The target was an AraC family transcriptional regulator from Clostridia: MTQYFSQQTELIKEIHQQLTEHLDQRFTIAELSKQYLINTSTLKEIFKAVYGQPIATYMKEFRVRQAMKLLRETDASIADIANQVGYETQGKFSKAFKDVVQVLPTEYRKMQH

The starting antibody Fv, numbered sequentially along each chain, was: VH: EVQLVESGGGLVQPGGSLRLSCAASGFFLPVYEMHWVRQAPGKGLEWVASIEVEIDDTSYADSVKGRFTISADTSKNTAYLQMNSLRAEDTAVYYCARRDLSGGLSLLGKGLDYWGQGTLVTVSS VL: DIQMTQSPSSLSASVGDRVTITCRASQSISNYLAWYQQKPGSAPSLLIYSASTLQSGVPSRFSGSRSGTDFTLTISSLQPEDFATYYCQQGTYGTAWTFGQGTKVEIK

A model of the two together, with the target as the first chain:
């Protein structure tokens, strides 16, 4: 049991790496379950145990964290940043960003200077 | 059980260097923001630096920019503070601490929920 | 850069007193404020985050509130274990953080 749970924890870290290295893609629980040969309920349970959040919520916040860094460190347009962090449109990106950060991307950028 | 253990403090001359370590256990360091906070003897808390490891997002207090570098080694679950060009005013107990990045839609309101016991750095000739 | 002005710098109170400590931010910081307690010889510990949310395990006699850029920590009935120094702290993800100067609470 303990060794089996540790093996699934390592698979979850591999899943996390795949998700965070391919921000331009969206992966369903079913796809990940099939790819890593782990049932969906166990995948959800262990991902939340290790990373603290359901996969979808975690990835939304991860993309926003990446965007916050890009807003501070570069002059890239909001549209370019949205694409780099995996949003199809600036509108969807701006909504997700405001949901997490409580200000718009443009407002966040102004606050840093 | 969550633990943070600082090490690497000591006595150093002005202009010297030290590297502090913060060994983490009981949690996976890359899913947290790691901070260094210092406290000079008899004084208040001063934030020094932070890192979010997954995206290599670092920030520094103005008083240490260009002299200190925060980093992490995920394979060792350890954060570091490289301190160069040390000055007498850098004398302090250095704490590492973490900020939980989990918890729904709010990333920004969380504080430093776990702290180490600190390591003393003394910069004196 | 955001300045946190904490007041008072020290106070004396008796067990059972209601104690209030104030922090004022130099600009809007939304609810991104935390309160910490530090006892002599120990690391700080988190009391309150997001201005008013109690950290797990913190007694309910502690509370936090916000009015604009003014933030208040209240201890409704001071206990012997509450003698400590209290700090407010502002900071968001990926930005510079600042602490208030601290408030030392001493027994009368």
């Amino acid at each position: 049991m303990t060794q089996y749970f540790s093996q699934q924890t390592e698979l979850i870290k591999e899943i996390h790496q795949q998700l965070t290295e391919h921000l331009d893609q969206r992966f369903t629980i079913a796809e990940l379950s099939k790819q890593y040969l782990i049932n969906t309920s166990t995948l959800k349970e262990i991902f939340k145990a290790v990373y603290g959040q359901p996969i979808a919520t975690y990835m939304k916040e991860f993309r926003v964290r990446q965007a916050m860094k890009l807003l501070r460190e570069t002059d890239a347009s909001i549209a370019d940043i949205a694409n780099q962090v995996g949003y199809e449109t600036q509108g969807k990106f701006s909504k997700a960003f405001k949901d997490v950060v409580q200000v718009l991307p443009t407002e966040y950028r102004k606050m840093q200077h | 059980e969550v633990q943070l253990v600082e090490s690497g403090g000591g006595l150093v001359q002005p202009g010297g260097s030290l590297r502090l370590s913060c060994a983490a256990s009981g949690f996976f360091l890359p899913v947290y923001e790691m901070h260094w906070v210092r406290q000079a003897p008899g004084k208040g808390l001063e934030w020094v630096a932070s890192i979010e490891v997954e995206i290599d997002d670092t920030s520094y207090a103005d008083s240490v920019k260009g002299r200190f570098t925060i980093s992490a080694d995920t394979s060792k679950n350890t954060a570091y503070l490289q301190m160069n060009s040390l000055r007498a005013e850098d004398t302090a107990v250095y704490y590492c601490a973490r900020r939980d990045l989990s918890g729904g839609l709010s990333l920004l309101g969380k504080g430093l929920d776990y702290w180490g016991q600190g390591t003393l750095v003394t910069v004196s000739s | 850069d955001i300045q946190m002005t904490q007041s008072p710098s020290s106070l004396s109170a008796s067990v059972g007193d209601r104690v209030t400590i104030t922090c004022r931010a130099s600009q809007s910081i939304s609810n991104y404020l935390a309160w910490y307690q530090q006892k002599p010889g120990s690391a700080p510990s988190l009391l309150i985050y997001s201005a008013s949310t109690l950290q797990s395990g913190v007694p309910s006699r502690f509370s936090g509130s916000r009015s604009g850029t003014d933030f208040t920590l209240t201890i409704s009935s001071l206990q012997p274990e509450d003698f400590a120094t209290y700090y407010c702290q502002q900071g968001t993800y990926g930005t510079a953080w600042t602490f208030g100067q601290g408030t030392k609470v001493e027994i009368k």

All structures and binding changes here were predicted by computer, and none was measured.

The first round made H:Glu52Gln, H:Asp56Glu and H:Asp57Glu (H: and L: mark the binder's heavy and light chains, and target residues have no prefix). H:Glu52 had grazed Arg65, and H:Asp56 had a backbone hydrogen bond to Lys69. H:Asp57 lay against Lys69, salt-bridged to Arg72 but near the like-charged Glu73. The variant's predicted binding underperformed the starting design. No reliable pose emerged to explain why, and the start remained the current lead.

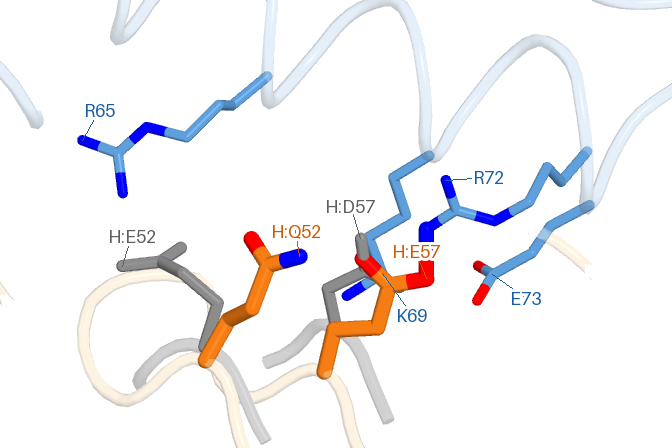
H:Asp57Glu and H:Glu52Gln near Arg65, Lys69 and Arg72, with old side chains gray, new ones orange and target residues blue. Dashes in these pictures mark polar contacts in a single prediction; the description keeps to bonds found in a majority of the models.

Round two combined H:Ser102Arg, H:Ser106Arg, H:Leu107Arg and L:Gly94Met. H:Ser102 had touched Gly52, H:Ser106 nothing consistently, and H:Leu107 Arg65 and Val100, while the L:Gly94 backbone bonded to Arg72. Against the current lead, the prediction came back worse. The pose was uncertain, though added positive charge near Arg65 may have hurt.

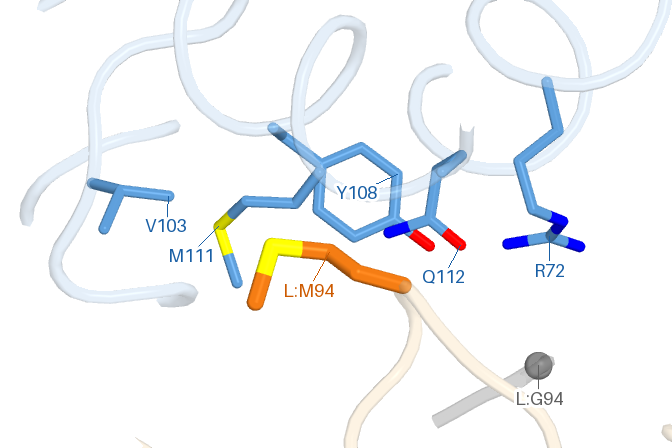
L:Gly94Met, overlaid on the earlier pose, near Arg72, Tyr108 and Gln112.

Next came H:Ile55Asn, H:Asp56Glu and H:Leu105Tyr. H:Ile55 had nestled among Phe62, Arg65, Gln66 and Lys69, bonding to Lys69 through its backbone, as did H:Asp56. H:Leu105 skimmed Glu61, Asp99 and Val100. This was likely a poorer binder, the model suggested. It could not be placed reliably, but polar asparagine perhaps suited Phe62 less well.

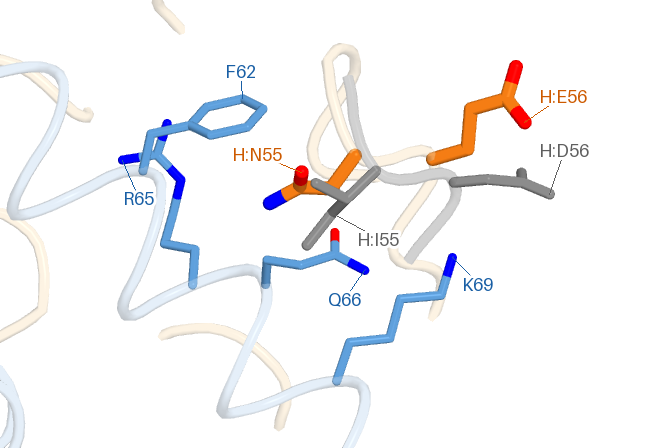
H:Ile55Asn and H:Asp56Glu beside Phe62, Arg65, Gln66 and Lys69.

Round four tried H:Glu54Gln, H:Asp57Glu, H:Ser102Thr and H:Ser106Asn. H:Glu54 had rested on His16 and Phe62, H:Asp57 paired with Arg72, and of the serines only H:Ser102 had a steady partner, Gly52. Computed binding fell far below the lead's. Conservative as these replacements were, no dependable structure resulted.

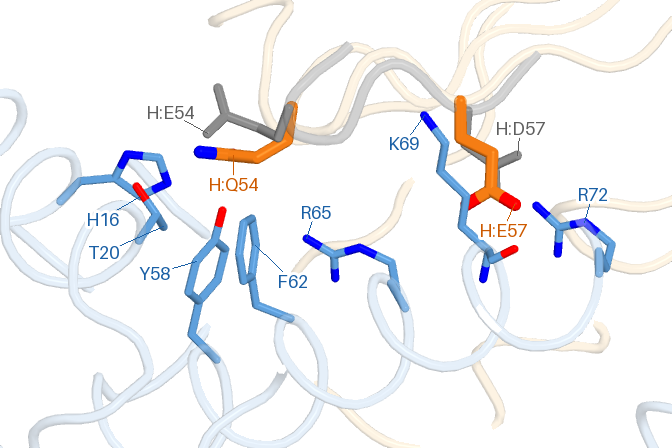
H:Glu54Gln and H:Asp57Glu, overlaid on the earlier pose, with His16, Phe62 and Arg72.

Round five brought H:Ser102Tyr, H:Gly104Met and L:Tyr32Phe. The serine had met Gly52, the glycine brushed Gln53 and Glu61, and the tyrosine hydrogen-bonded to the Val101 backbone. Compared with the lead, the modelled result was worse. Without a trustworthy pose, loop crowding and the missing hydroxyl were only possible causes.

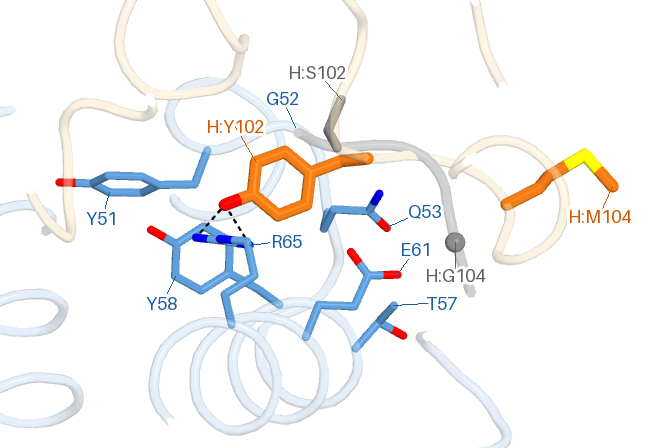
H:Ser102Tyr and H:Gly104Met near Gly52, Gln53 and Glu61.

In round six, H:Phe28Arg, H:Glu54Leu and H:Asp57Val replaced a ring lying on Val50 and Tyr51, and the acids beside Phe62 and Arg72. The expectation was a far poorer binder. Its placement was unresolved, so no single replacement could be blamed.

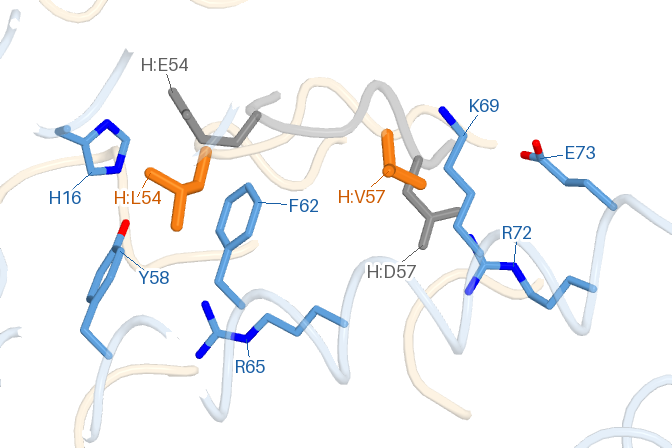
H:Glu54Leu and H:Asp57Val with His16, Phe62, Lys69 and Arg72.

Round seven paired H:Asp57Glu, at the Arg72 salt bridge, with H:Ser106Leu, at a position lacking steady contacts. Predicted binding greatly underperformed the lead, again without a clear pose. Every variant carrying H:Asp57Glu had lost ground, hinting that a longer acid fitted badly near Glu73, although it never came alone.

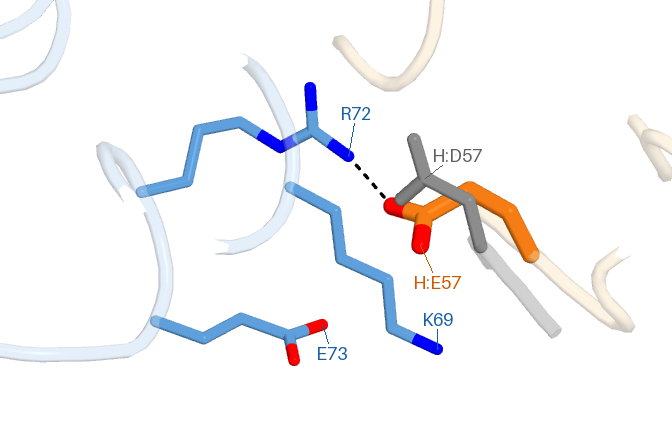
H:Asp57Glu beside Lys69, Arg72 and Glu73.

Round eight made H:Ile55Val and H:Asp57Leu, changing two residues that leaned on Lys69. Set against the lead, the prediction was about equal, and neither was kept. Valine retained Phe62 and Arg65 but covered less surface. Leucine stayed on Lys69, while Arg72 found hydrogen bonds with H:Ser59 and the H:Thr58 backbone. The salt bridge therefore seemed replaceable.

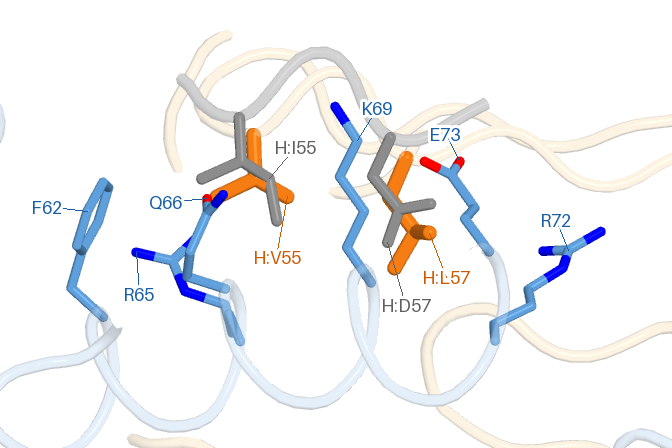
H:Ile55Val and H:Asp57Leu with Phe62, Arg65, Lys69 and Arg72.

Round nine introduced H:Phe28Leu, over Val50 and Tyr51, and H:Leu107Tyr, against Arg65 and Val100. The model judged it likely on par with the lead, which stayed. The new leucine only grazed Lys13 and Val50, while tyrosine kept its predecessor's partners. New contacts, H:Ser102 with Gln53 and L:Tyr93 with Gln112, may have compensated.

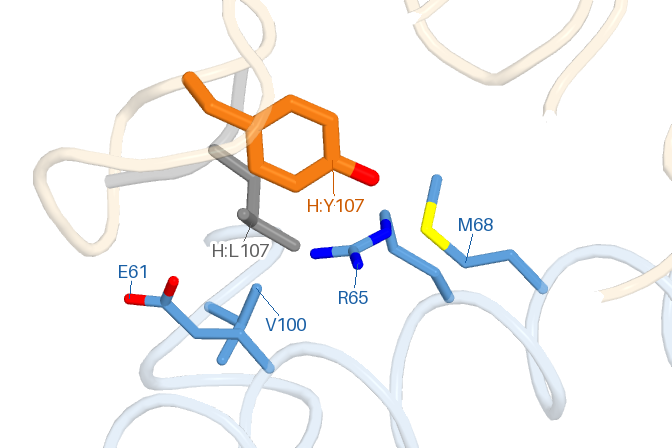
H:Leu107Tyr among Glu61, Arg65, Met68 and Val100.

Round ten combined H:Tyr32Arg, where there had been no stable contact, with H:Asp57Phe, beside Lys69, Arg72 and Glu73. Its predicted binding far outperformed the start, making it the current lead. The ring lay across Met68, Lys69 and Arg72, while H:Arg32 found no steady partner. Arg72 again bonded to H:Thr58 and H:Ser59, and H:Glu54 gained a salt bridge with Arg65, although H:Leu107 and H:Leu108 lost some packing. Lysine and arginine have long hydrocarbon stems, and covering them while removing an acid near Glu73 plausibly helped, though the two replacements were not separated.

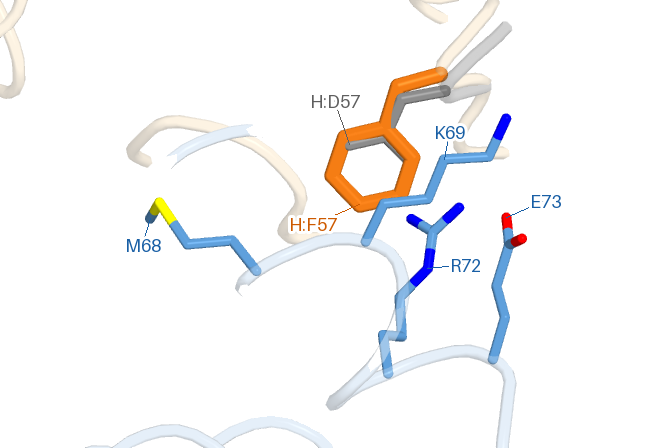
H:Asp57Phe with Met68, Lys69, Arg72 and Glu73.

Round eleven made L:Thr92Phe, L:Tyr93Phe and L:Thr95Leu. L:Thr92 had no consistent partner, L:Tyr93 rested on Arg65 and Met68 with a backbone bond to Tyr108, and L:Thr95 skimmed Tyr108 and Gln112. Against the lead, the computed verdict was better, and all three were carried forward. L:Phe92 and L:Leu95 now met Met111, the leucine also Gln112, and L:Phe93 kept Met68 and Tyr108. Burying Met111 probably contributed, but the whole pose also shifted, bringing H:Phe28 onto Ala49 and H:Leu29 onto Val50.

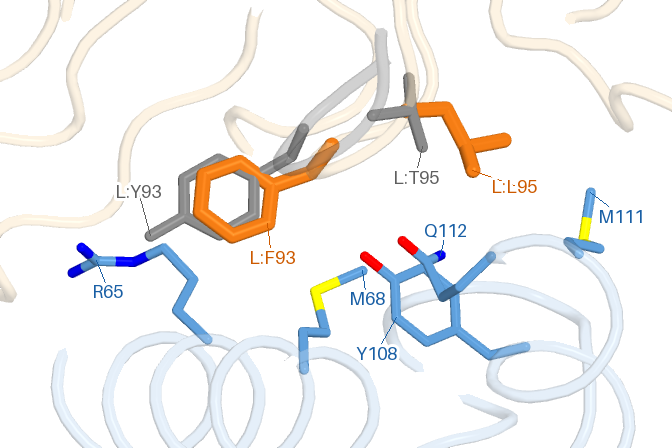
L:Tyr93Phe and L:Thr95Leu near Met68, Tyr108, Met111 and Gln112.

Round twelve tried H:Gly104Asp and L:Gly94Asp. The first glycine had lightly touched Gln53, the second Arg72, Tyr108 and Gln112. This was predicted to be a much poorer binder. No pose was convincing, but these loops may need glycine's small size or flexibility.

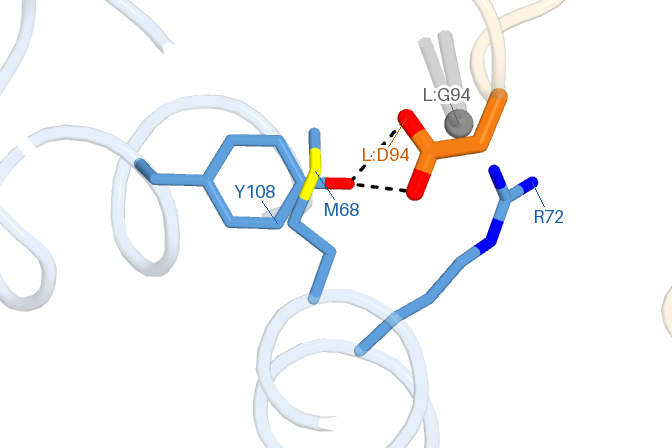
L:Gly94Asp near Met68, Arg72 and Tyr108.

Round thirteen made H:Phe28Tyr, H:Leu29Met, H:Glu52Leu and H:Ser59Asn. H:Phe28 had contacted Phe5 and Ala49, and H:Leu29 Val50; H:Glu52 salt-bridged Arg65, and H:Ser59 bonded to Arg72. Modelled binding underperformed the lead. Tyrosine settled on Val50 and Tyr51, methionine found no lasting contact, leucine merely lay against Arg65, and asparagine scarcely reached Arg72. Losing polar links to both arginines was a plausible cost.

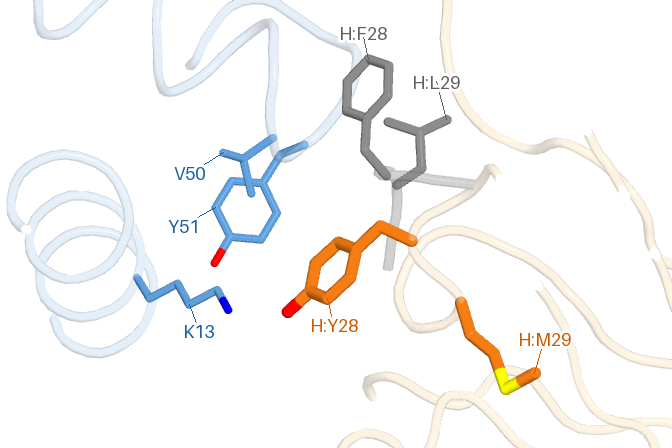
H:Phe28Tyr and H:Leu29Met near Lys13, Val50 and Tyr51, with the old binder overlaid on the new pose.

Round fourteen brought H:Glu54His, H:Phe57Ala and L:Phe93Tyr. The glutamate had bonded to His16, Tyr58 and Arg65, H:Phe57 covered Lys69 and Arg72, and L:Phe93 met Met68 and Tyr108. Relative to the lead, the prediction was far worse. Histidine kept only His16, and alanine hardly reached its neighbors, though tyrosine added Arg65. Arg72 also lost its bonds to H:Thr58 and H:Ser59, suggesting that this heavy-chain loop had loosened.

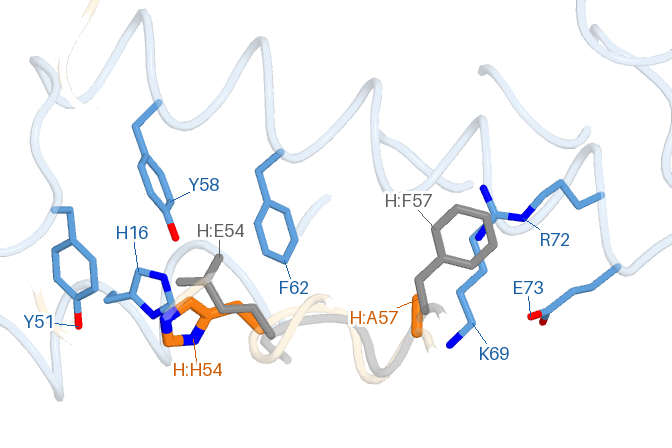
H:Glu54His and H:Phe57Ala with His16, Tyr58, Lys69 and Arg72.

Round fifteen paired H:Arg32Glu with L:Ser28Ala. In the current lead, the arginine lay on Tyr58 near the like-charged Arg65, and the serine brushed Met111. The model indicated a likely poorer binder. Neither new residue held a contact, and the Ala49 and Val50 packing disappeared. Perhaps arginine's packing had outweighed its charge repulsion.

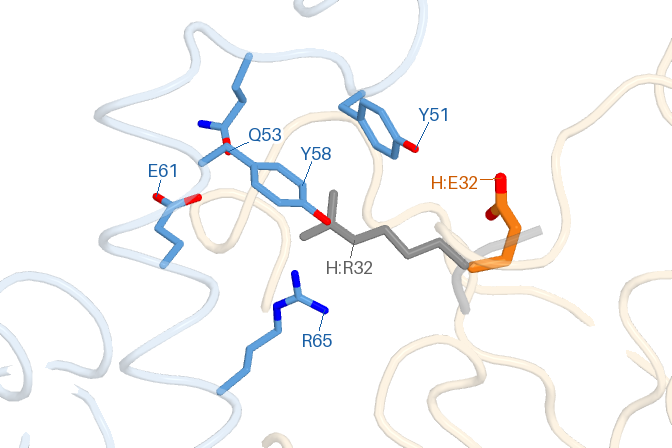
H:Arg32Glu near Tyr51, Tyr58 and Arg65.

In round sixteen, H:Arg32Tyr and H:Phe57Asp restored starting residues at positions touching Tyr58, and Lys69 and Arg72, respectively. Predicted binding trailed the lead by a wide margin. Tyrosine made no steady contact. Aspartate regained the Arg72 salt bridge but sat near Glu73 again, and the H:Thr58 bond vanished. The pair from round ten apparently still mattered with the altered light chain.

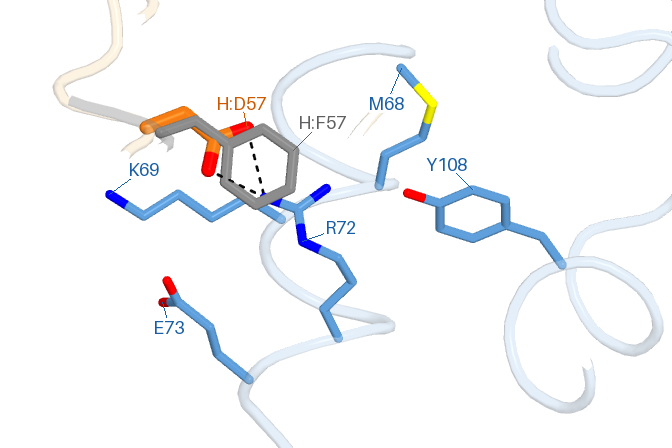
H:Phe57Asp beside Met68, Lys69, Arg72 and Glu73.

Round seventeen made H:Ile55His, H:Asp56Glu, H:Thr58Asp and L:Phe92Ile. H:Ile55 had rested on Phe62, Arg65 and Gln66. Backbone bonds tied it and H:Asp56 to Lys69, and H:Thr58 to Arg72, while L:Phe92 touched Met111. Against the lead, the prediction came out better, and all four were kept. Histidine preserved isoleucine's contacts and added a hydrogen bond to the Phe62 backbone. H:Glu56 only grazed Lys69, H:Asp58 kept the Arg72 bond, and L:Ile92 reached both Tyr108 and Met111. H:Glu33 took over H:Glu52's salt bridge with Arg65. The added bond and broader packing may both have contributed.

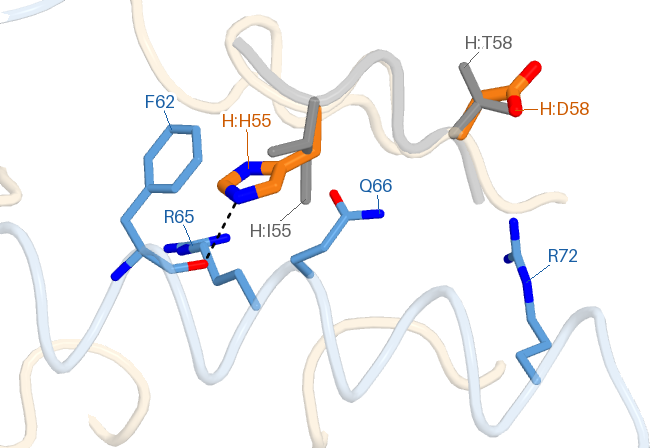
H:Ile55His and H:Thr58Asp with Phe62, Arg65, Gln66 and Arg72.

That design was the best overall, predicted to bind far better than the start: VH: EVQLVESGGGLVQPGGSLRLSCAASGFFLPVREMHWVRQAPGKGLEWVASIEVEHEFDSYADSVKGRFTISADTSKNTAYLQMNSLRAEDTAVYYCARRDLSGGLSLLGKGLDYWGQGTLVTVSS VL: DIQMTQSPSSLSASVGDRVTITCRASQSISNYLAWYQQKPGSAPSLLIYSASTLQSGVPSRFSGSRSGTDFTLTISSLQPEDFATYYCQQGIFGLAWTFGQGTKVEIK

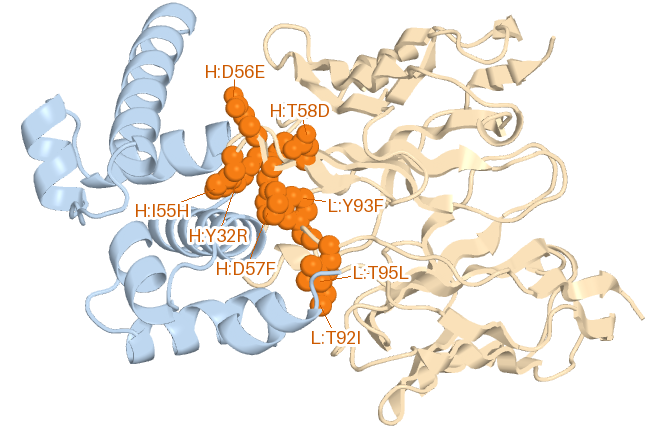
The final complex, with the target pale blue, the binder pale orange and side chains changed from the start as orange spheres.

Taken together, the predictions favored a binder that gripped the helix from Phe62 to Arg72. That meant phenylalanine at H:57 across Met68, Lys69 and Arg72, and a side chain at H:55 able to both pack and hydrogen-bond. It also meant acids near Arg65, and H:Ser59 and the H:58 backbone holding Arg72. On either side, the preferred designs placed H:Arg32 on Tyr58, hydrophobic H:28 and H:29 along Ala49 to Gly52, and branched hydrophobic side chains at L:92 and L:95 over Tyr108 and Met111.

The predictions disfavored variants with an acid or a small residue at H:57, replacements of H:Glu52 or H:Glu54, several arginines added to the third heavy-chain loop, or larger residues at H:Gly104 and L:Gly94. Because replacements always came in groups, each of these preferences remained an inference.